Engineer: The target is a putative HNHc nuclease from Enterococcus malodoratus, possibly just one domain of it: AQAFNPNKITRPQQKIAHALIRDIDSYTDNEWFIQNTEDDLKIKFCIDRGLPYEQLFSLSNCSKDLATQFISWLVEYCFHYDIPFDGKDLHLVHDMNRKMFLSALHNR

The starting binder is a 120-residue nanobody: QVQLQESGGGLVQAGGSLRLSCAASGSLLLAFDVGWYRQAPGKQRELVAHSISPSIIKYADSVKGRFTISRDNAKNTVYLQMNSLKPEDTAVYYCNADNSPSSGSRYDYWGQGTQVTVSS

Modelled complex:
Amino acid sequence: AQAFNPNKITRPQQKIAHALIRDIDSYTDNEWFIQNTEDDLKIKFCIDRGLPYEQLFSLSNCSKDLATQFISWLVEYCFHYDIPFDGKDLHLVHDMNRKMFLSALHNR
Amino acid sequence: QVQLQESGGGLVQAGGSLRLSCAASGSLLLAFDVGWYRQAPGKQRELVAHSISPSIIKYADSVKGRFTISRDNAKNTVYLQMNSLKPEDTAVYYCNADNSPSSGSRYDYWGQGTQVTVSS
């Protein structure tokens, strides 16, 4: 449908999103699987942004713009909760994504 | 607008159990980072348990293995099950709901607290 952005999530975006989710999952004392952590984070992100969450977006085939927003949100999440994450993965995103991340961090 | 109401505190003997409840109204707790904090007289308020989501949970080292945070989304309520209570657990327990990180702490809400007293 025309609602879909023809610009898809890039492989670097996929890698950093999954790495951040793994870092957040390592923070938890819960014995749930990592997929539950990913789904919970997507739900929370969607609610925060006023997006539908009954059918969650996929990190394998979502729009590039949505992925950029989600990655920025994940970074803010880690800073807020003092969750350590590997900043080296941020080099895998485009300069535009990095500028958006820095702007989001300064708004915190 | 979120309003939080704690209940379930009281006096209990060491080794006993209590279950605290925090009922929310005005918005869904699913979207919130919820936590339990406690403050003993003359001490700083400290984190007890933190439920960033139903699956992302963190405990203070002093309560790990004894306390369990959980949620009931249908009742819009979060719980703290406290087992093997010690006199050191005596404090006012507060429920907190925070909708960070993307918006900051615009919806950082606190309940009024419930007293837990653990006697020897």
């Amino acid at each position: 449908a025309q609602a879909f952005n023809p610009n898809k999530i890039t492989r670097p975006q996929q890698k950093i999103a999954h790495a951040l989710i793994r870092d957040i999952d390592s923070y938890t004392d819960n014995e749930w699987f990592i997929q539950n952590t990913e789904d919970d984070l997507k739900i929370k992100f969607c609610i925060d942004r006023g997006l539908p969450y009954e059918q969650l977006f996929s990190l394998s085939n979502c729009s590039k713009d949505l992925a950029t927003q989600f990655i920025s949100w994940l970074v803010e999440y880690c800073f807020h909760y003092d969750i350590p994450f590997d900043g080296k993965d941020l080099h895998l995103v485009h300069d535009m994504n990095r500028k958006m991340f820095l702007s989001a961090l300064h708004n915190r | 607008q979120v309003q939080l109401q704690e209940s379930g505190g009281g006096l209990v003997q060491a080794g006993g159990s209590l279950r605290l409840s925090c009922a929310a109204s005005g918005s869904l707790l699913l979207a919130f980072d919820v936590g339990w904090y406690r403050q003993a007289p003359g001490k700083q308020r400290e984190l007890v348990a933190h439920s960033i989501s139903p699956s992302i949970i963190k405990y203070a080292d002093s309560v790990k293995g004894r306390f369990t945070i959980s949620r009931d989304n249908a009742k819009n309520t979060v719980y703290l099950q406290m087992n093997s209570l010690k006199p050191e657990d005596t404090a006012v327990y507060y429920c907190n709901a925070d909708n960070s990180p993307s918006s900051g702490s615009r919806y950082d809400y606190w309940g009024q607290g419930t007293q837990v007293t653990v006697s020897s």

Where is the site?

Analyst: It combines a loop around target residues 28 to 32 with helical stretches running from Thr37 to Arg49 and from Trp73 to Tyr81. Numbering is sequential along each chain, not by an antibody scheme. All structures and binding outcomes here are predictions from modelled complexes, not measurements. The starting nanobody has no reliable placement on the target.

Engineer: Each trial mutates the best design so far, the parent sequence. What does p.Ser55Thr do in CDR2?

Analyst: Predicted binding is essentially unchanged. In the variant's model, Thr55 hydrogen-bonds to target Asp40, its backbone bonds to Asn30 and Asp40, and it rests against Trp32. These contacts bring no clear advantage, so serine stays.

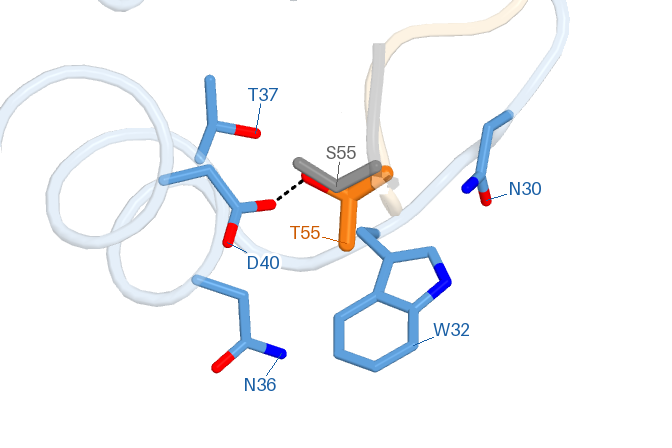
The p.Ser55Thr mutation near target Asn30, Trp32 and Asp40, with the old side chain gray, the new one orange and target residues blue. In every panel, a dashed line is a polar contact in that particular model; some don't hold up in repeat predictions, and the text doesn't count them.

Engineer: And p.Asp33Phe, in CDR1?

Analyst: Predicted binding is reduced. An aromatic ring replaces a small acid, but neither version settles on the target, so contacts cannot explain the difference.

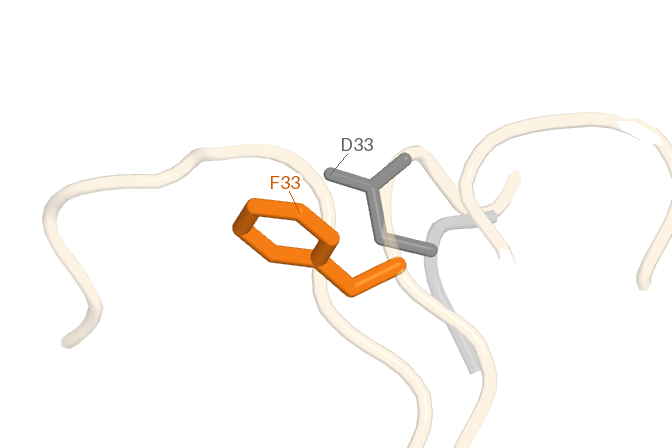
The p.Asp33Phe mutation, with the old binder laid onto the new pose and no target residue close enough to draw.

Engineer: What about p.Ala31Gly, also in CDR1?

Analyst: The modelled interface improves. The binder now takes a defined position, with the Gly31 backbone hydrogen-bonded to target Lys44. Losing the methyl group may let the loop bend or approach the helix more easily. Gly31 enters the parent sequence.

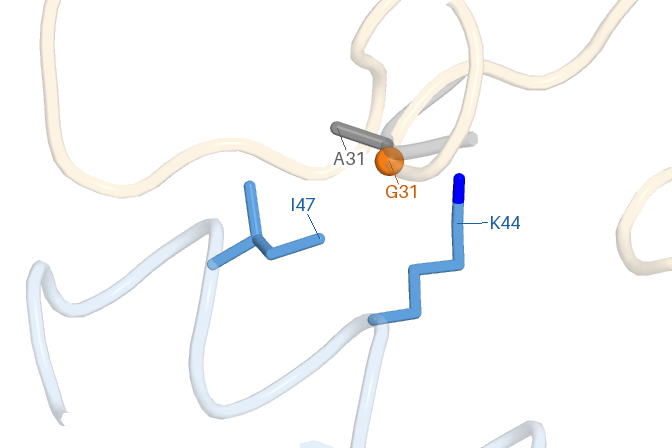
The p.Ala31Gly mutation beside target Lys44 and Ile47.

Engineer: How does p.Lys58Arg fare in CDR2?

Analyst: It reduces predicted binding. Lys58 lies against target Tyr27 and forms a salt bridge with Asp29, whereas the arginine variant has no dependable pose. The charge is the same, so the broader guanidinium group may fit this arrangement less well.

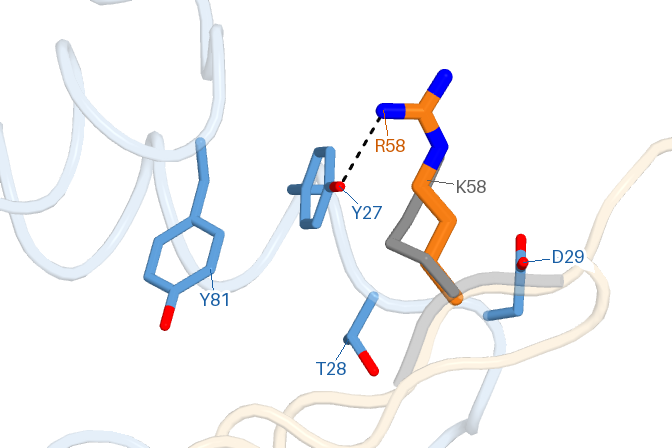
The p.Lys58Arg mutation near target Tyr27, Asp29 and Tyr81.

Engineer: Suppose each CDR changes, with p.Leu30Tyr, p.Ser53Arg and p.Ser103His?

Analyst: Predicted binding is sharply reduced, and the pose becomes uncertain. In the parent sequence, Leu30 sits against target Ile43, Ile47 and Tyr53, Ser53 hydrogen-bonds to Asp40, and Ser103 bonds to Asp48 and Arg49. Every replacement is larger, so crowding is plausible, but no single mutation can be blamed.

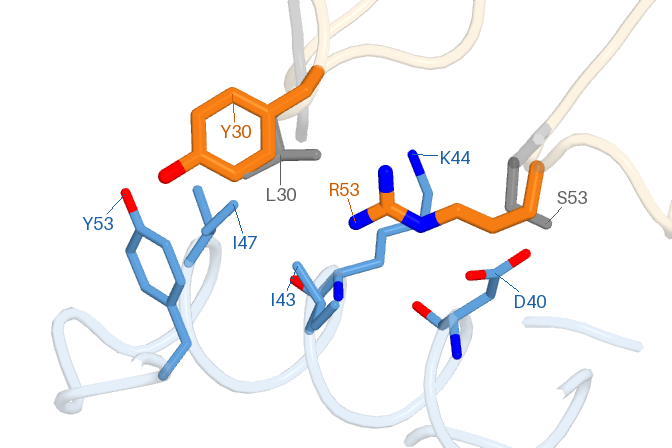
The p.Ser53Arg and p.Leu30Tyr mutations laid onto the earlier pose, near target Asp40, Ile43, Ile47 and Tyr53.

Engineer: What comes of p.Ser53Ala, p.Ile57Trp and p.Lys58Arg together in CDR2?

Analyst: The modelled interface improves greatly, and the binder shifts. Ala53 trades serine's bond to target Asp40 for contact with Lys44. Trp57 keeps isoleucine's backbone pairing with Asp29, while its other backbone bond moves from Thr28 to Asn30. Arg58 stays on Tyr27 and bonds to the Tyr81 backbone in place of the salt bridge.

Binder Ile52, Pro54 and Ile56 gain contacts too, though Gly31 lets go of Lys44. Arginine is unfavorable alone, so its effect seems to depend on its neighbors and the pose. All three mutations carry forward.

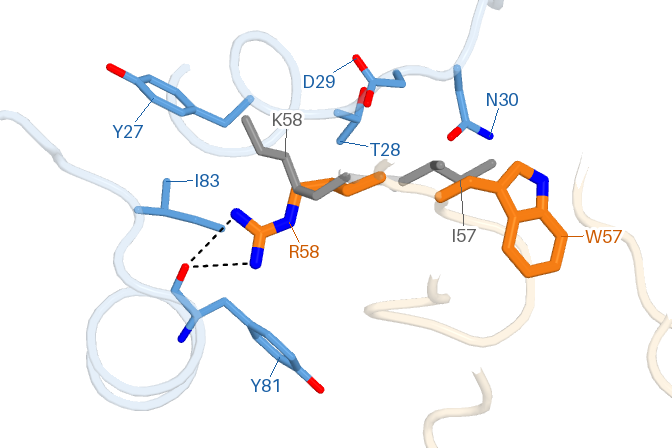
The p.Ile57Trp and p.Lys58Arg mutations near target Tyr27, Asp29, Asn30 and Tyr81.

Engineer: What happens in CDR3 with p.Ser102Gly?

Analyst: Predicted binding is reduced. Ser102 touches target Asp48 and hydrogen-bonds to Trp73, while glycine makes no lasting contact. In this parent sequence, removing the hydroxyl apparently costs an anchor and supplies nothing in return.

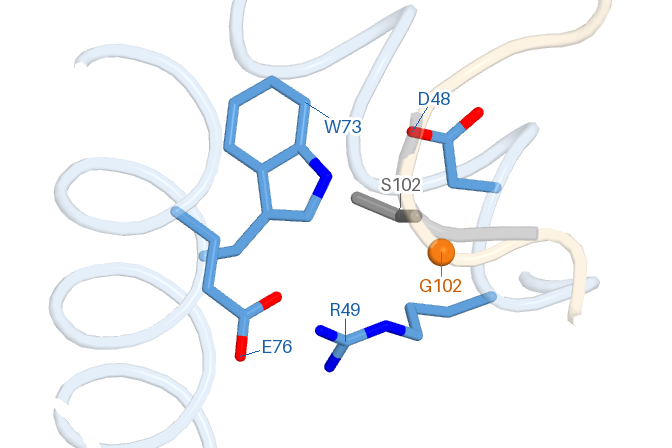
The p.Ser102Gly mutation near target Asp48, Arg49 and Trp73.

Engineer: And p.Ile52Val and p.Tyr59Val in CDR2, with p.Pro101Ile in CDR3?

Analyst: The modelled interface deteriorates markedly. Val52 still meets target Tyr77 and Tyr81 and adds Lys44, but loses the backbone bond to Tyr77. Val59 keeps its backbone bond to Asp29 without tyrosine's packing there. Ile101 extends beyond His80 to Trp73 and Tyr77, yet binder Pro54 leaves Asp40 and Lys44. Lost packing or lost proline rigidity could each contribute.

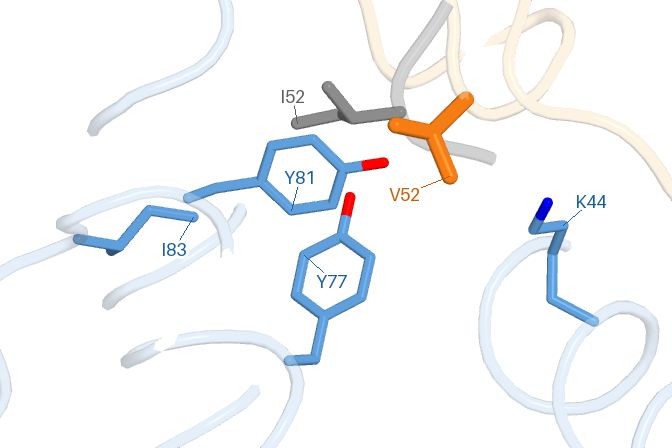
The p.Ile52Val mutation among target Lys44, Tyr77 and Tyr81.

Engineer: How about p.Ile52Leu and p.Ile56Met in CDR2, alongside p.Ser102Gly?

Analyst: Predicted binding is improved. Leu52 leaves target Tyr77 and sits against Tyr27 and Tyr81. Met56 keeps isoleucine's contacts with Thr28, Trp32, Asp40 and Leu41, exchanging Thr37 for Asn30; its flexible chain may suit this partly hydrophobic pocket. Gly102 now bonds through its backbone to Arg49.

Binder Gly31 regains Lys44 and Ser55 bonds to Asp40, although Asp33 loses its salt bridge to Lys44. The trio joins the parent sequence, with the credit undivided.

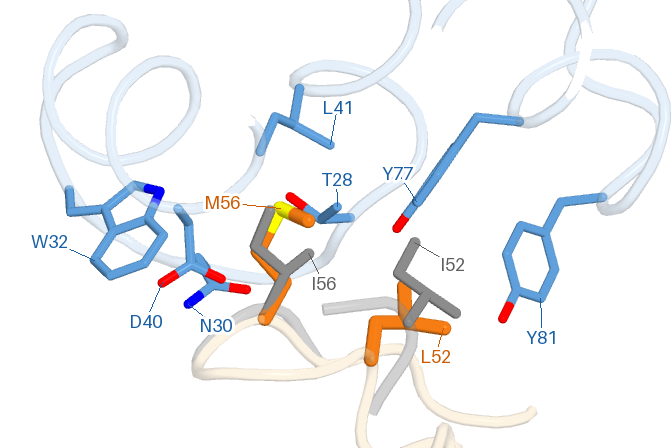
The p.Ile56Met and p.Ile52Leu mutations near target Thr28, Trp32, Leu41 and Tyr81.

Engineer: What do p.Gly31Ser, p.Arg58Phe and p.Ser103Tyr do across the three CDRs?

Analyst: They reduce predicted binding substantially. Ser31 only grazes target Lys44, without glycine's backbone bond. Phe58 still lies on Tyr27 but cannot hydrogen-bond to its backbone as arginine does. Tyr103 finds Arg49, while binder Gly102 loses its bond to that residue. The added aromatic contact seems a poor exchange for these polar links.

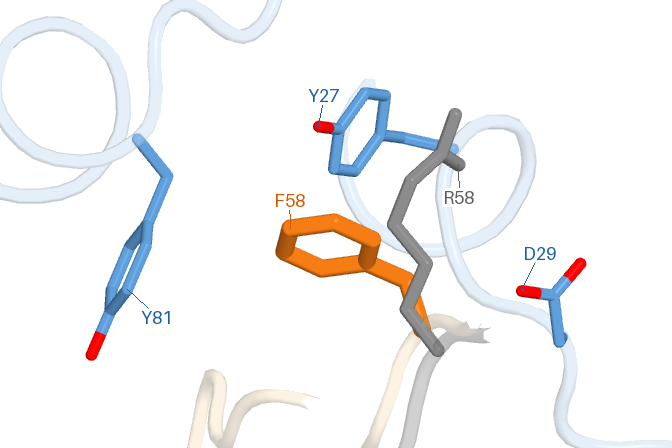
The p.Arg58Phe mutation near target Tyr27, Asp29 and Tyr81.

Engineer: And p.Pro54Asp in CDR2, with p.Ser100Phe and p.Gly104Ser in CDR3?

Analyst: The modelled interface deteriorates. Pro54 nestles against target Asp40, Ile43 and Lys44, whereas aspartate puts a negative charge beside Asp40, which probably repels it. Binder Ser55 also loses its side-chain bond there. Phe100 retains His80 and adds Glu76 and a backbone bond to Lys44. Position 104 makes no stable contact either way.

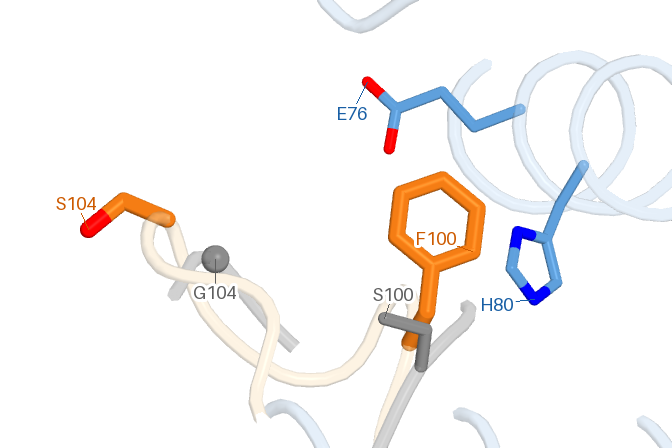
The p.Ser100Phe and p.Gly104Ser mutations, with target Glu76 and His80.

Engineer: What if CDR2 partly reverts, through p.Ala53Ser, p.Trp57Ile and p.Arg58Lys?

Analyst: Predicted binding is greatly reduced. Ser53 recovers its bond to target Asp40, and Lys58 engages Tyr27 much as arginine does. Ile57 keeps the backbone pairing with Asp29 but lacks tryptophan's packing against Asp29 and Asn30 and its backbone bond to Asn30. Binder Pro54 also slips off Asp40 and Ile43. The restored hydrogen bond apparently cannot compensate.

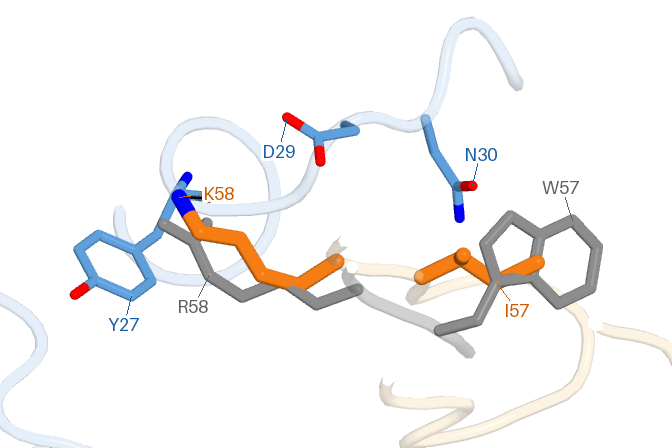
The p.Trp57Ile and p.Arg58Lys mutations beside target Tyr27, Asp29 and Asn30.

Engineer: What follows from p.Leu52Tyr in CDR2, plus p.Gly102Phe and p.Arg106Pro in CDR3?

Analyst: The modelled interface deteriorates severely, leaving no trustworthy pose. In the parent sequence, Leu52 contacts target Tyr27 and Tyr81, Gly102 bonds to Arg49, and Arg106 only brushes His80. The rings may crowd the interface, or proline may distort CDR3; the trial cannot separate these possibilities.

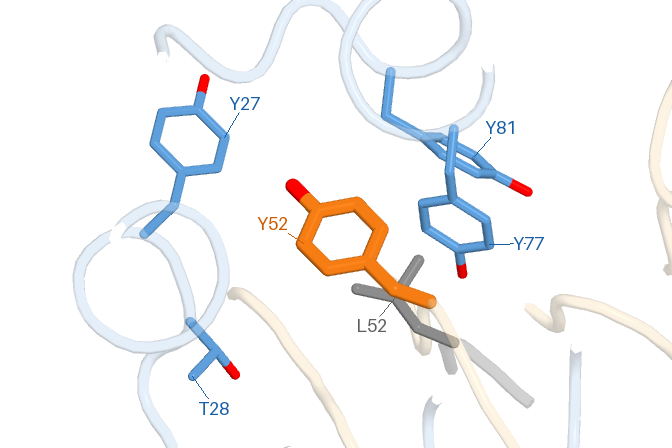
The p.Leu52Tyr mutation among target Tyr27, Tyr77 and Tyr81.

Engineer: And p.Trp57Arg in CDR2, with p.Asp98Asn and p.Arg106Asn in CDR3?

Analyst: Predicted binding is reduced. Arg57 preserves the backbone bonds to target Asp29 and Asn30 but not the ring's packing, and it forms no salt bridge with Asp29. Asn98 loses aspartate's hydrogen bond to His80, and Asn106 drifts clear of that histidine. Weaker contact at either patch could be responsible.

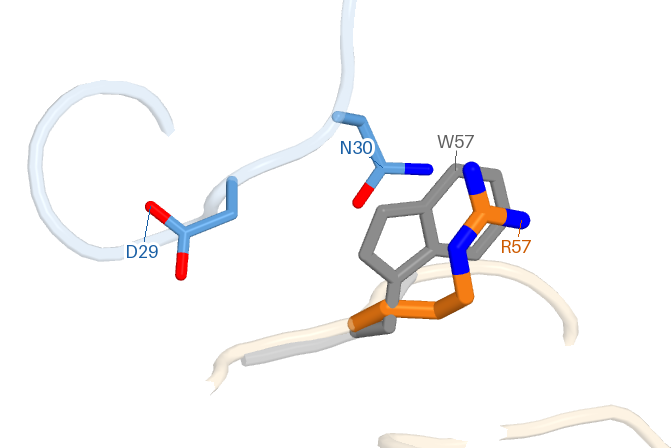
The p.Trp57Arg mutation beside target Asp29 and Asn30.

Engineer: How does p.Leu52Phe do on its own?

Analyst: It reduces predicted binding heavily. Phenylalanine keeps target Tyr27 and Tyr81 and adds Thr28 and Tyr77, while binder Ser100 moves from His80 to Asp48. The contacts alone do not explain so large a loss. Perhaps the rigid ring is too bulky among the tyrosines and disturbs the wider fit.

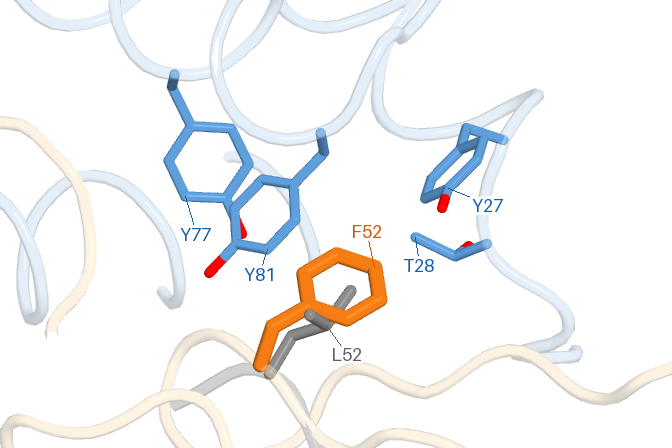
The p.Leu52Phe mutation among target Tyr27, Thr28, Tyr77 and Tyr81.

Engineer: And p.Gly31Ser alone?

Analyst: The modelled interface deteriorates. Serine keeps the backbone bond to target Lys44, but binder Leu52 loses Tyr27 and Gly102 loses Arg49. Since alanine also trails glycine here, even a small side chain may alter how the binder sits.

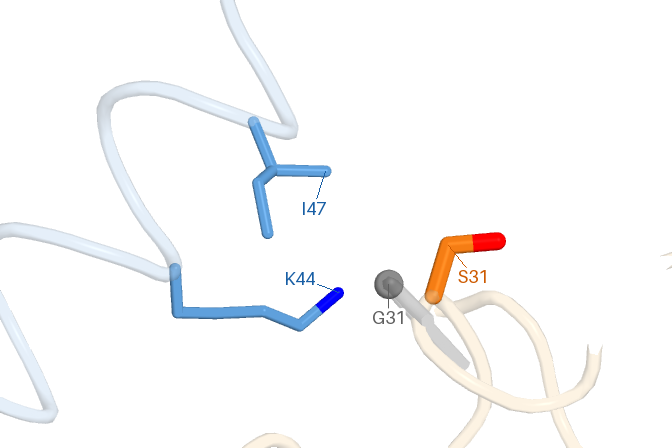
The p.Gly31Ser mutation beside target Lys44 and Ile47.

Engineer: What about p.Ala53Ser and p.Trp57Ile, with p.Ser100Leu in CDR3?

Analyst: Predicted binding is much reduced. Ser53 again bonds to target Asp40, and Ile57 retains only the backbone pairing with Asp29. Leu100 leaves His80 for Lys44 and Asp48, while binder Gly31 loses Lys44 and Pro54 loses Asp40 and Ile43. This pair of reversions fares badly with either lysine or arginine at 58, suggesting that Ala53, Trp57 or both matter.

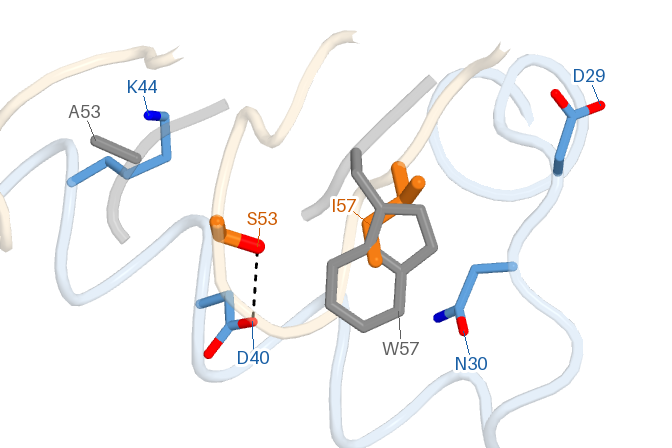
The p.Trp57Ile and p.Ala53Ser mutations near target Asp29, Asn30, Asp40 and Lys44.

Engineer: Which design comes out best overall?

Analyst: The one carrying p.Ala31Gly, p.Ile52Leu, p.Ser53Ala, p.Ile56Met, p.Ile57Trp, p.Lys58Arg and p.Ser102Gly. Its predicted binding is greatly improved over the start, and its interface is modelled with confidence.

Its sequence is: QVQLQESGGGLVQAGGSLRLSCAASGSLLLGFDVGWYRQAPGKQRELVAHSLAPSMWRYADSVKGRFTISRDNAKNTVYLQMNSLKPEDTAVYYCNADNSPGSGSRYDYWGQGTQVTVSS

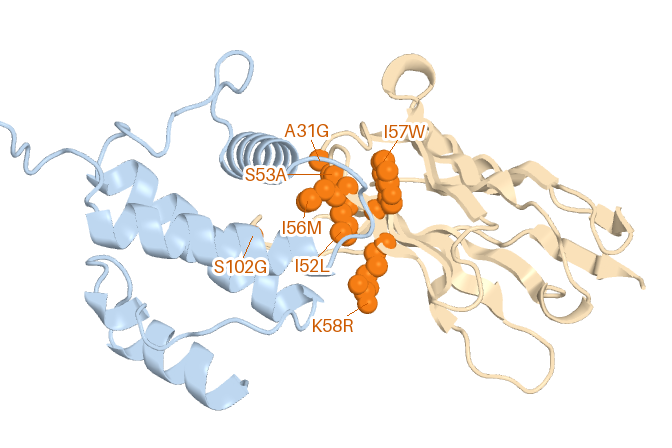
The final complex, with the target pale blue, the binder pale orange and side chains that differ from the start as orange spheres.

Engineer: So what does this target want from a binder?

Analyst: The predictions favor an interface carried by CDR2. Binder residues 55 to 59 make backbone bonds to target Asp29, Asn30 and Asp40, and framework Lys64 adds a salt bridge to Asp29. The preferred side chains are a medium aliphatic one at 52 against Tyr27 and Tyr81, alanine and proline at 53 and 54 by the helix, and a flexible hydrophobic one at 56 against Trp32 and Leu41. Broad rings at 57 and 59 cover Asp29, and a long hydrogen-bond donor at 58 reaches Tyr27. Several of these preferences rest on combined mutations.

On the flanks, the models favor glycine at 31 beside target Lys44, with Asp98, Ser100 and Pro101 around His80. Glycine at 102 appears beneficial or tolerable only with the accompanying CDR2 changes. The clearest things to avoid are an aromatic ring at 52 and a side chain at 31. Less certainly, the predictions also disfavor an acid next to target Asp40, bulky residues at 102 and 103, and giving up Ala53 and Trp57 together.